Q: The target is Nod factor export ATP-binding protein I, from bacteria: MDVVVGKNLTKYYKKFKALDSANFEIKEGECFGFLGPNGAGKTTIMGMIYGFITLSEGEIKIFGIKIDEKTLPKLKRRIGVIPQDNNLDPDLNVLENLIVYARYFDISKNEAIRRAKELLKFVKLEEWSKINVRKLSGGMQRKLIFARGLINDPDIIILDEPTTGLDPRSRRQIWDKIEVLKHSGKTLILTTHYMEEAEKLCDRLAIMDKGKILIIDTPQNLSIKFGGNLEHVYLNMTEG

The starting binder is a nanobody, with residues numbered sequentially along each chain shown: EVQLVESGGGLVQAGGSLRLSCVASGIDIIDSLLAWYRQPPGNERDWVATIVIVLRVYADSVKGRFTVSRDNAKNTLYLQMNSLEPEDTATYYCWDSNNRIWGQGTLVTVSS

Predicted starting complex, target first:
């Protein structure tokens, strides 16, 4: 079943066409990736899916429901977002960042505490629960942002460049957590510009450049089709 | 040694409720990907529900009627089954994906 369907997605910023008639479908339970250089349209597509970027043309359906002003609030309750940027509340401790965030999903205080403690154990931050987030390393902050994105038990989990800027050990730790999510049966949507990340984590991926989706296929089929690894495919498709 | 023991099955009338338990030993279930499966008489095992951390996923046939949960202090997995229908009649098994271990099963019979 297709849980996200994008049809002729187009975005103008004045005369600049940031996204040009993009089409894709994401199946229930898969990890679908958008791979491309910065400026390729990945952020625009992700912003359209979780509703902070409006379409100029086309439509998006999530669970068969067209996204618009009336439907988006209900749909957001079923979506978890793990953004690239650190947007933790610097005035709150580790546990408080999760509990306050749960408020947006009408989760009771007692349930929020219970979920937050389980999530902190999952990302190995339980011992830090009373520490202000300003004192966490960048890798630890990334783990907290990861845990926060799961607090609402989402049906779709969006991971926006989840390991950019991390050292190799921290990157592998995040990849291990993403693998757990993949095996849970949840639908994952991943943006990345790292070929290894896309190849390791994605069941299918869309290669993007200059606001267009160039091809959608499995990493394996792309490698076979171009006689190489995913890096060769990416460079052949995106080089000007 | 990992062991899973189900209990709570029995005979119930259609529309009724049951709560199944699966007690785990030899593992800490908080980090495990755990699932309930069921095997109707004369059929293969069908997936029912999965739980990992706070995440819960259900088969379409049981959504809204069944709830999977766990109690980490008791190292126990639960399946709360409401609005039971005769087609829910099956032997219910818990499954630990990490160790690839099944429980012995508990029989649920739903009469009309």
């Amino acid at each position: 079943m297709d849980v996200v369907v994008g049809k002729n997605l187009t975005k103008y910023y004045k005369k600049f066409k940031a996204l040009d008639s993009a089409n894709f479908e994401i199946k229930e339970g898969e990890c679908f990736g958008f791979l491309g250089p910065n400026g390729a349209g990945k952020t625009t597509i992700m912003g359209m899916i979780y509703g902070f970027i409006t379409l100029s043309e086309g439509e998006i359906k999530i669970f068969g429901i067209k996204i618009d002003e009336k439907t988006l609030p209900k749909l957001k309750r079923r979506i978890g977002v793990i953004p690239q940027d650190n947007n933790l509340d610097p005035d709150l401790n580790v546990l408080e960042n999760l509990i306050v965030y749960a408020r947006y999903f009408d989760i009771s205080k007692n349930e929020a505490i219970r979920r937050a403690k389980e999530l902190l154990k999952f990302v190995k931050l339980e011992e830090w629960s009373k520490i202000n987030v300003r004192k966490l390393s960048g890798g630890m902050q990334r783990k907290l942002i990861f845990a926060r994105g799961l607090i609402n038990d989402p049906d779709i989990i969006i991971l926006d460049e989840p390991t950019t800027g991390l050292d190799p050990r921290s990157r592998r730790q995040i990849w291990d957590k993403i693998e757990v999510l993949k095996h849970s049966g949840k639908t994952l949507i991943l943006t990345t510009h790292y070929m290894e990340e896309a190849e390791k984590l994605c069941d299918r991926l869309a290669i993007m450049d200059k606001g267009k989706i160039l091809i959608i296929d499995t990493p394996q089929n792309l490698s076979i089709k171009f006689g190489g690894n995913l890096e060769h495919v990416y460079l052949n498709m995106t080089e000007g | 040694e990992v062991q899973l023991v189900e209990s709570g099955g029995g005979l119930v009338q259609a529309g009724g409720s049951l709560r199944l338990s699966c007690v785990a030993s030899g593992i800490d279930i908080i980090d495990s990907l755990l699932a309930w499966y069921r095997q109707p008489p004369g059929n293969e095992r069908d997936w029912v529900a999965t739980i990992v951390i706070v995440l819960r996923v259900y088969a379409d046939s049981v959504k809204g009627r069944f709830t999977v949960s766990r109690d980490n202090a008791k190292n126990t997995l639960y399946l709360q089954m409401n609005s039971l229908e005769p087609e829910d009649t099956a032997t219910y098994y818990c499954w630990d994906s990490n160790n690839r271990i099944w429980g012995q099963g508990t029989l649920v019979t739903v009469s009309s």

A: All structures and binding effects here are computed rather than measured.

Q: Can you tell me whether L55→W, in the binder's CDR2 loop, improves or worsens binding?

A: It is predicted to worsen it greatly. L55 rests against the target's K186, whereas the tryptophan candidate cannot be placed reliably on the target. The large ring may not fit, but there are no dependable new contacts to confirm that.

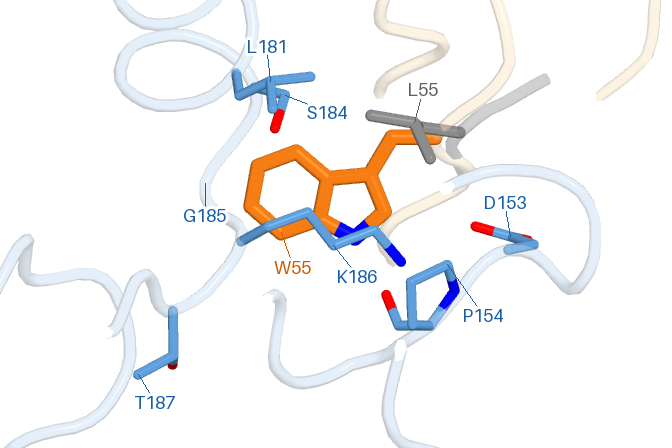
L55→W laid onto the earlier pose near target D153, S184 and K186, with the old side chain gray, the new one orange and target residues blue. In every panel, a dashed line is a polar contact in that particular model; the description keeps to bonds found in a majority of the models.

Q: Does V52→I, also in CDR2, disrupt the binder's association with the target?

A: Yes, predicted association is severely disrupted. V52 lies against the target's S184, and with isoleucine the binding arrangement becomes uncertain. The mutation adds just one carbon, which suggests there is little spare room.

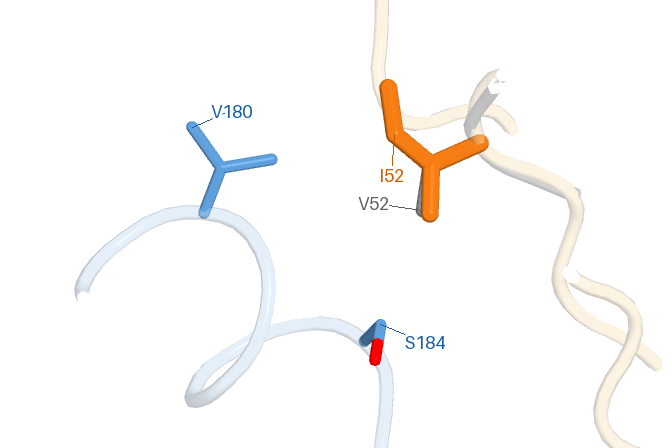
V52→I beside target V180 and S184.

Q: Is the V54→N candidate predicted to strengthen or weaken binding?

A: Predicted to weaken it greatly. In CDR2, V54 meets the target's R115, L119 and L150, a largely hydrophobic patch. The candidate has no trustworthy pose, but a polar amide would plausibly give up water there without finding hydrogen-bond partners in return.

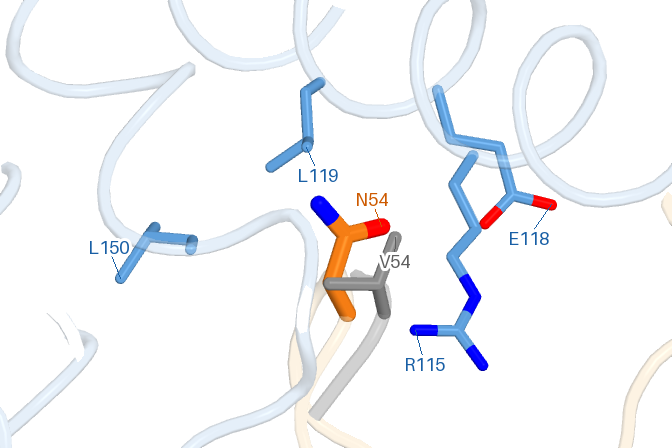
V54→N laid onto the earlier pose, with target R115, E118, L119 and L150.

Q: Hypothetically, would I53→K, next door, make this binder worse or better?

A: Much worse, by prediction. I53 contacts the target's F122, a natural pairing of nonpolar side chains. Lysine leaves the binder's placement unresolved, perhaps because burying a charge there is costly.

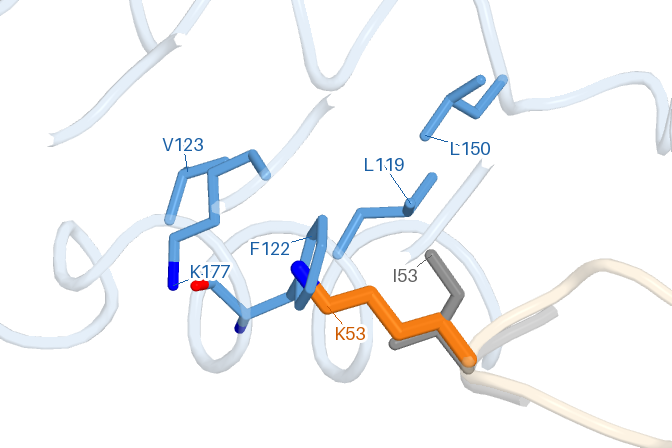
I53→K laid onto the earlier pose, near target L119, F122 and K177.

Q: Does T50→V, in CDR2, improve or worsen binding?

A: It sharply worsens predicted binding. T50 only grazes the target's S184, and the valine candidate has no reliable pose. Swapping a hydroxyl for a methyl hardly changes the size, and the contacts do not explain so large a loss.

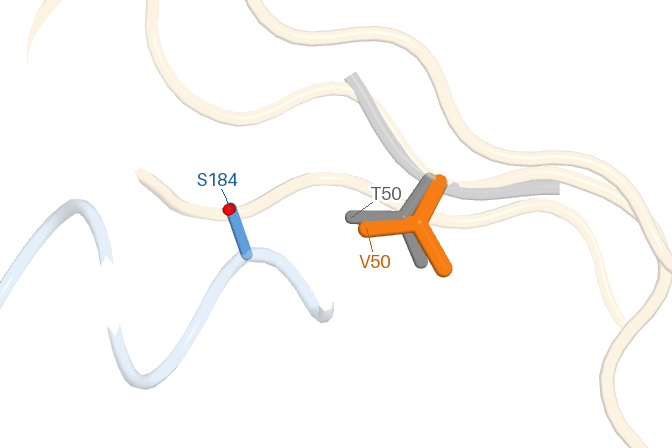
T50→V beside target S184.

Q: Does V57→N, further along CDR2, disrupt association?

A: No, predicted association is strongly promoted. V57 sits against the target's G185 and K186, while asparagine hydrogen-bonds to the backbone of target S184 and G185. The binder's L55 also gains contact with S184. A target helix gives way to a loop here, and its exposed backbone probably suits an amide better than a nonpolar group. This candidate becomes the working design.

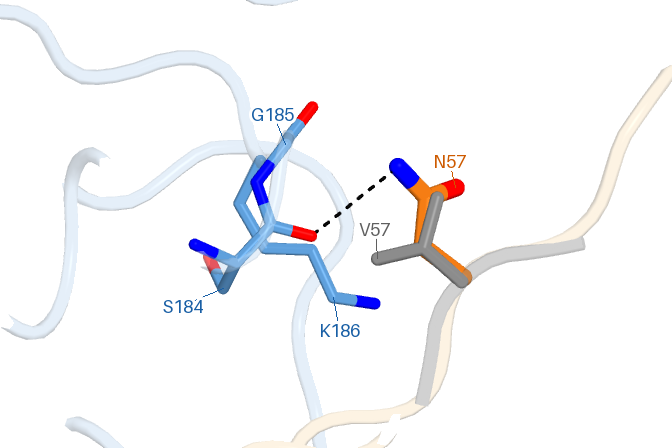
V57→N with target S184, G185 and K186.

Q: Is adding L33→A, in CDR1, predicted to strengthen or weaken binding?

A: Predicted to strengthen it. Both side chains touch the target's H183, and the differences appear elsewhere. Binder I30 gains contact with target F122, binder D31 forms a salt bridge with target K124, and binder T50 settles against target S184. The binder's L55 loses S184, while its R56 is no longer near the like charge of target R115. A smaller side chain may let the binder seat more comfortably. The working design now carries L33→A/V57→N.

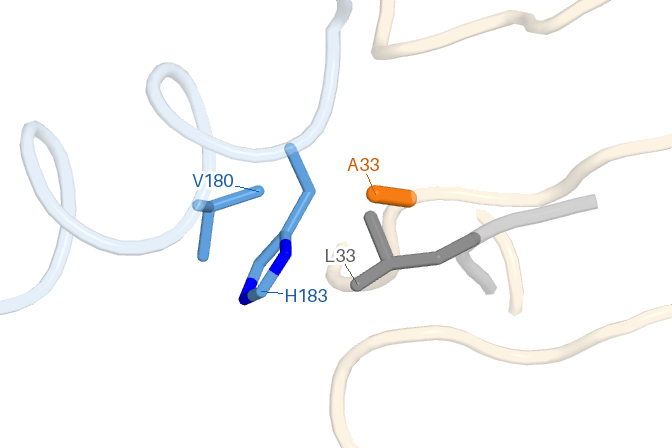
L33→A with target V180 and H183.

Q: Would I53→V make that design worse at binding or better?

A: Better, according to the prediction. In the working design, I53 touches the target's E118, L119 and F122. Valine keeps all of these, and binder D31 gains a salt bridge with target K177. Trimming the side chain while keeping it nonpolar may allow a closer fit. The working design becomes L33→A/I53→V/V57→N.

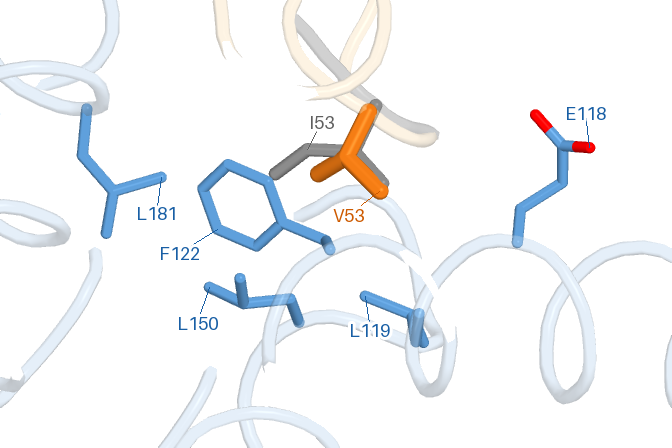
I53→V among target E118, L119, F122, L150 and L181.

Q: On this background, can you tell me whether V52→I improves or worsens binding?

A: It worsens predicted binding. V52 now nestles against the target's V180, L181 and S184. Isoleucine keeps those and reaches H183 too, yet the extra contact does not pay. Having lost on both backgrounds, it is probably too bulky for this spot, and valine stays.

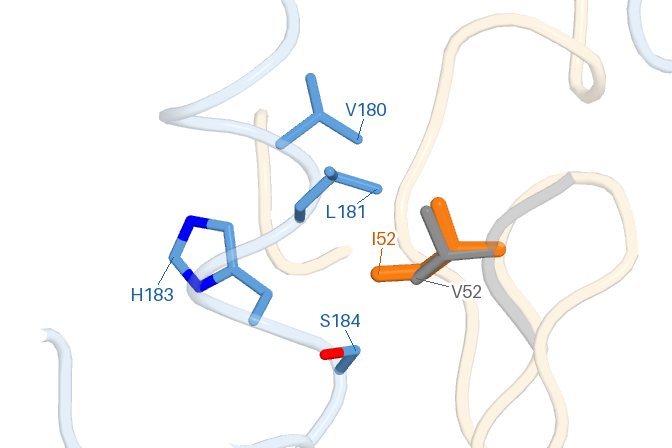
V52→I with target V180, L181, H183 and S184.

Q: Does V53→Y disrupt association with the target?

A: Yes, modelled association is badly disrupted. Tyrosine retains the target's F122 but loses E118 and L119. Although binder L55 regains target S184, binder I30 loses F122, and D31 loses its salt bridges to target K124 and K177. The ring may push CDR1 out of place. Together with the lysine and valine results, this suggests position 53 needs something compact and nonpolar.

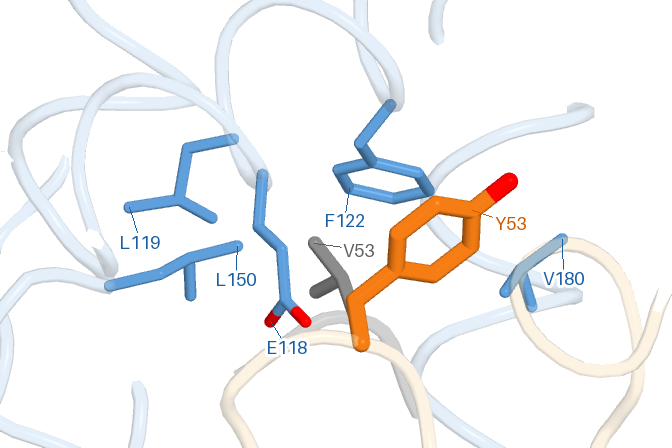
V53→Y near target E118, L119 and F122.

Q: Is the L55→Y candidate predicted to strengthen or weaken binding?

A: Predicted to weaken it greatly. Tyrosine keeps leucine's contacts with target D153 and K186, adds L150 and P154, and hydrogen-bonds to the L150 backbone. Binder N72 and N98 also reach target K121 and V180, respectively. However, binder T50 loses target S184, V53 loses target E118, and R56 loses its backbone hydrogen bond to target D153. As may be true of tryptophan, the ring seems to unsettle the surrounding loop.

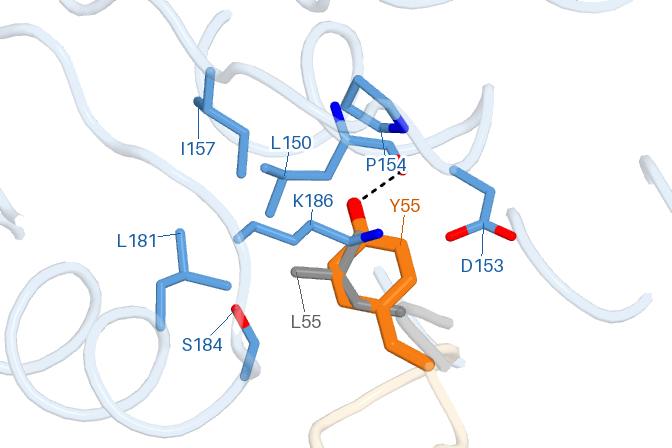
L55→Y near target L150, D153, P154 and K186.

Q: Hypothetically, would I30→W, in CDR1, make binding worse or better?

A: Worse, as computed. Either residue lies against the target's K121 and F122, but with tryptophan the neighbouring binder D31 loses its salt bridge to target K124. The added bulk finds no new partner and may displace that neighbour.

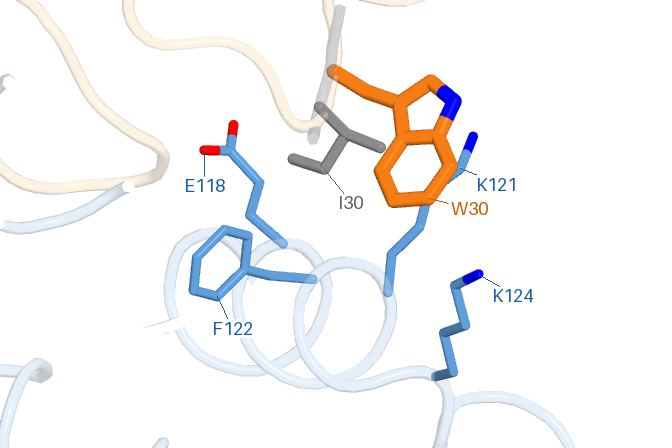
I30→W with target E118, K121, F122 and K124.

Q: Does D31→W improve or worsen binding?

A: It is expected to worsen it greatly. Aspartate forms salt bridges with the target's K124 and K177. Tryptophan instead leans on F122 and K124, and binder V54 gains contact with target L150. That packing apparently cannot replace a negative charge between the lysines.

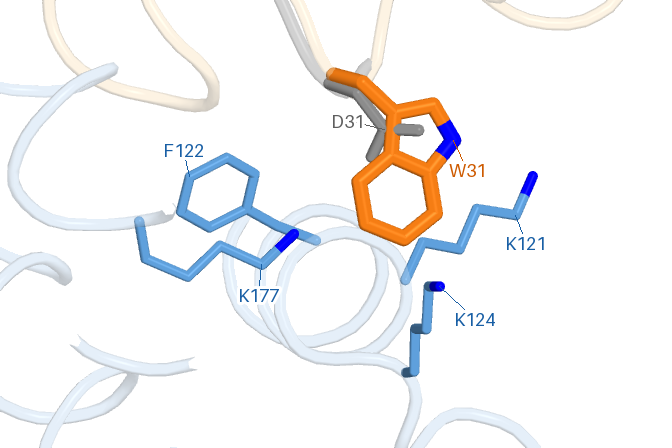
D31→W with target K121, F122, K124 and K177.

Q: Does S97→H, in CDR3, disrupt association?

A: No, predicted association is about the same. Serine and histidine both touch the target's H183, and the larger side chain picks up no other partner. The working design keeps serine.

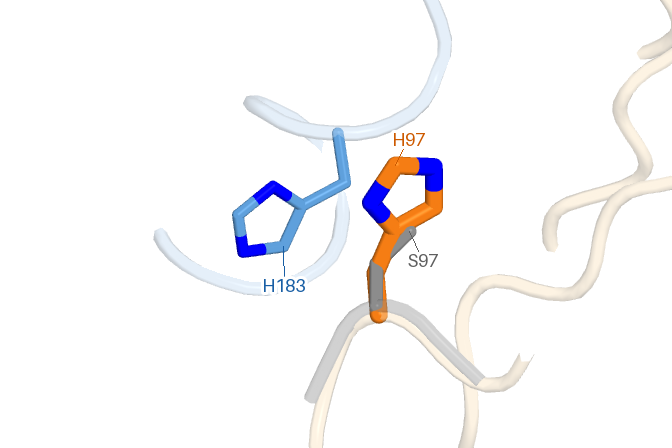
S97→H beside target H183.

Q: Which design comes out best overall?

A: The one carrying L33→A/I53→V/V57→N, which is predicted to bind far better than the start and has a confidently modelled interface: EVQLVESGGGLVQAGGSLRLSCVASGIDIIDSALAWYRQPPGNERDWVATIVVVLRNYADSVKGRFTVSRDNAKNTLYLQMNSLEPEDTATYYCWDSNNRIWGQGTLVTVSS

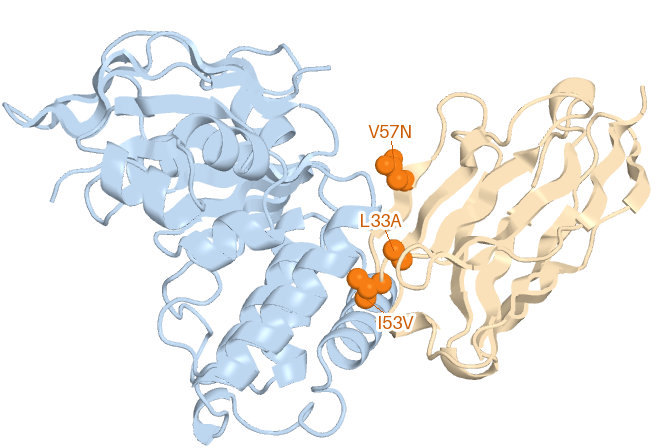
The whole final complex, with the target pale blue, the binder pale orange and the side chains of L33→A/I53→V/V57→N as orange spheres.

Q: What does this target want from a binder?

A: The predictions favor compact, nonpolar CDR2 side chains against the target's helices. Binder V52 meets target V180, L181 and S184, V53 meets E118, L119 and F122, and V54 meets R115 and L119. Beside them, leucine at 55 suits target D153 and K186 better than either aromatic replacement.

Around that core, they favor well-matched polar groups: asparagine at binder position 57 for the target's S184 backbone, and aspartate at 31 for target K124 and K177. The model also retains backbone hydrogen bonds from binder R56 to target D153 and K186, although R56 lies near the like charge of target R114. The binder's framework residues R70 and N72 engage target E118, but no candidate tests them or R56.

In CDR1, the predictions prefer alanine to leucine at 33 and isoleucine to tryptophan at 30. They disfavor extra bulk at 52, aromatic rings at 31, 53 and 55, lysine at 53, asparagine at 54 and valine in place of T50. On this surface, a side chain that touches more of the target can still lower predicted binding, especially when its neighbours lose their own contacts.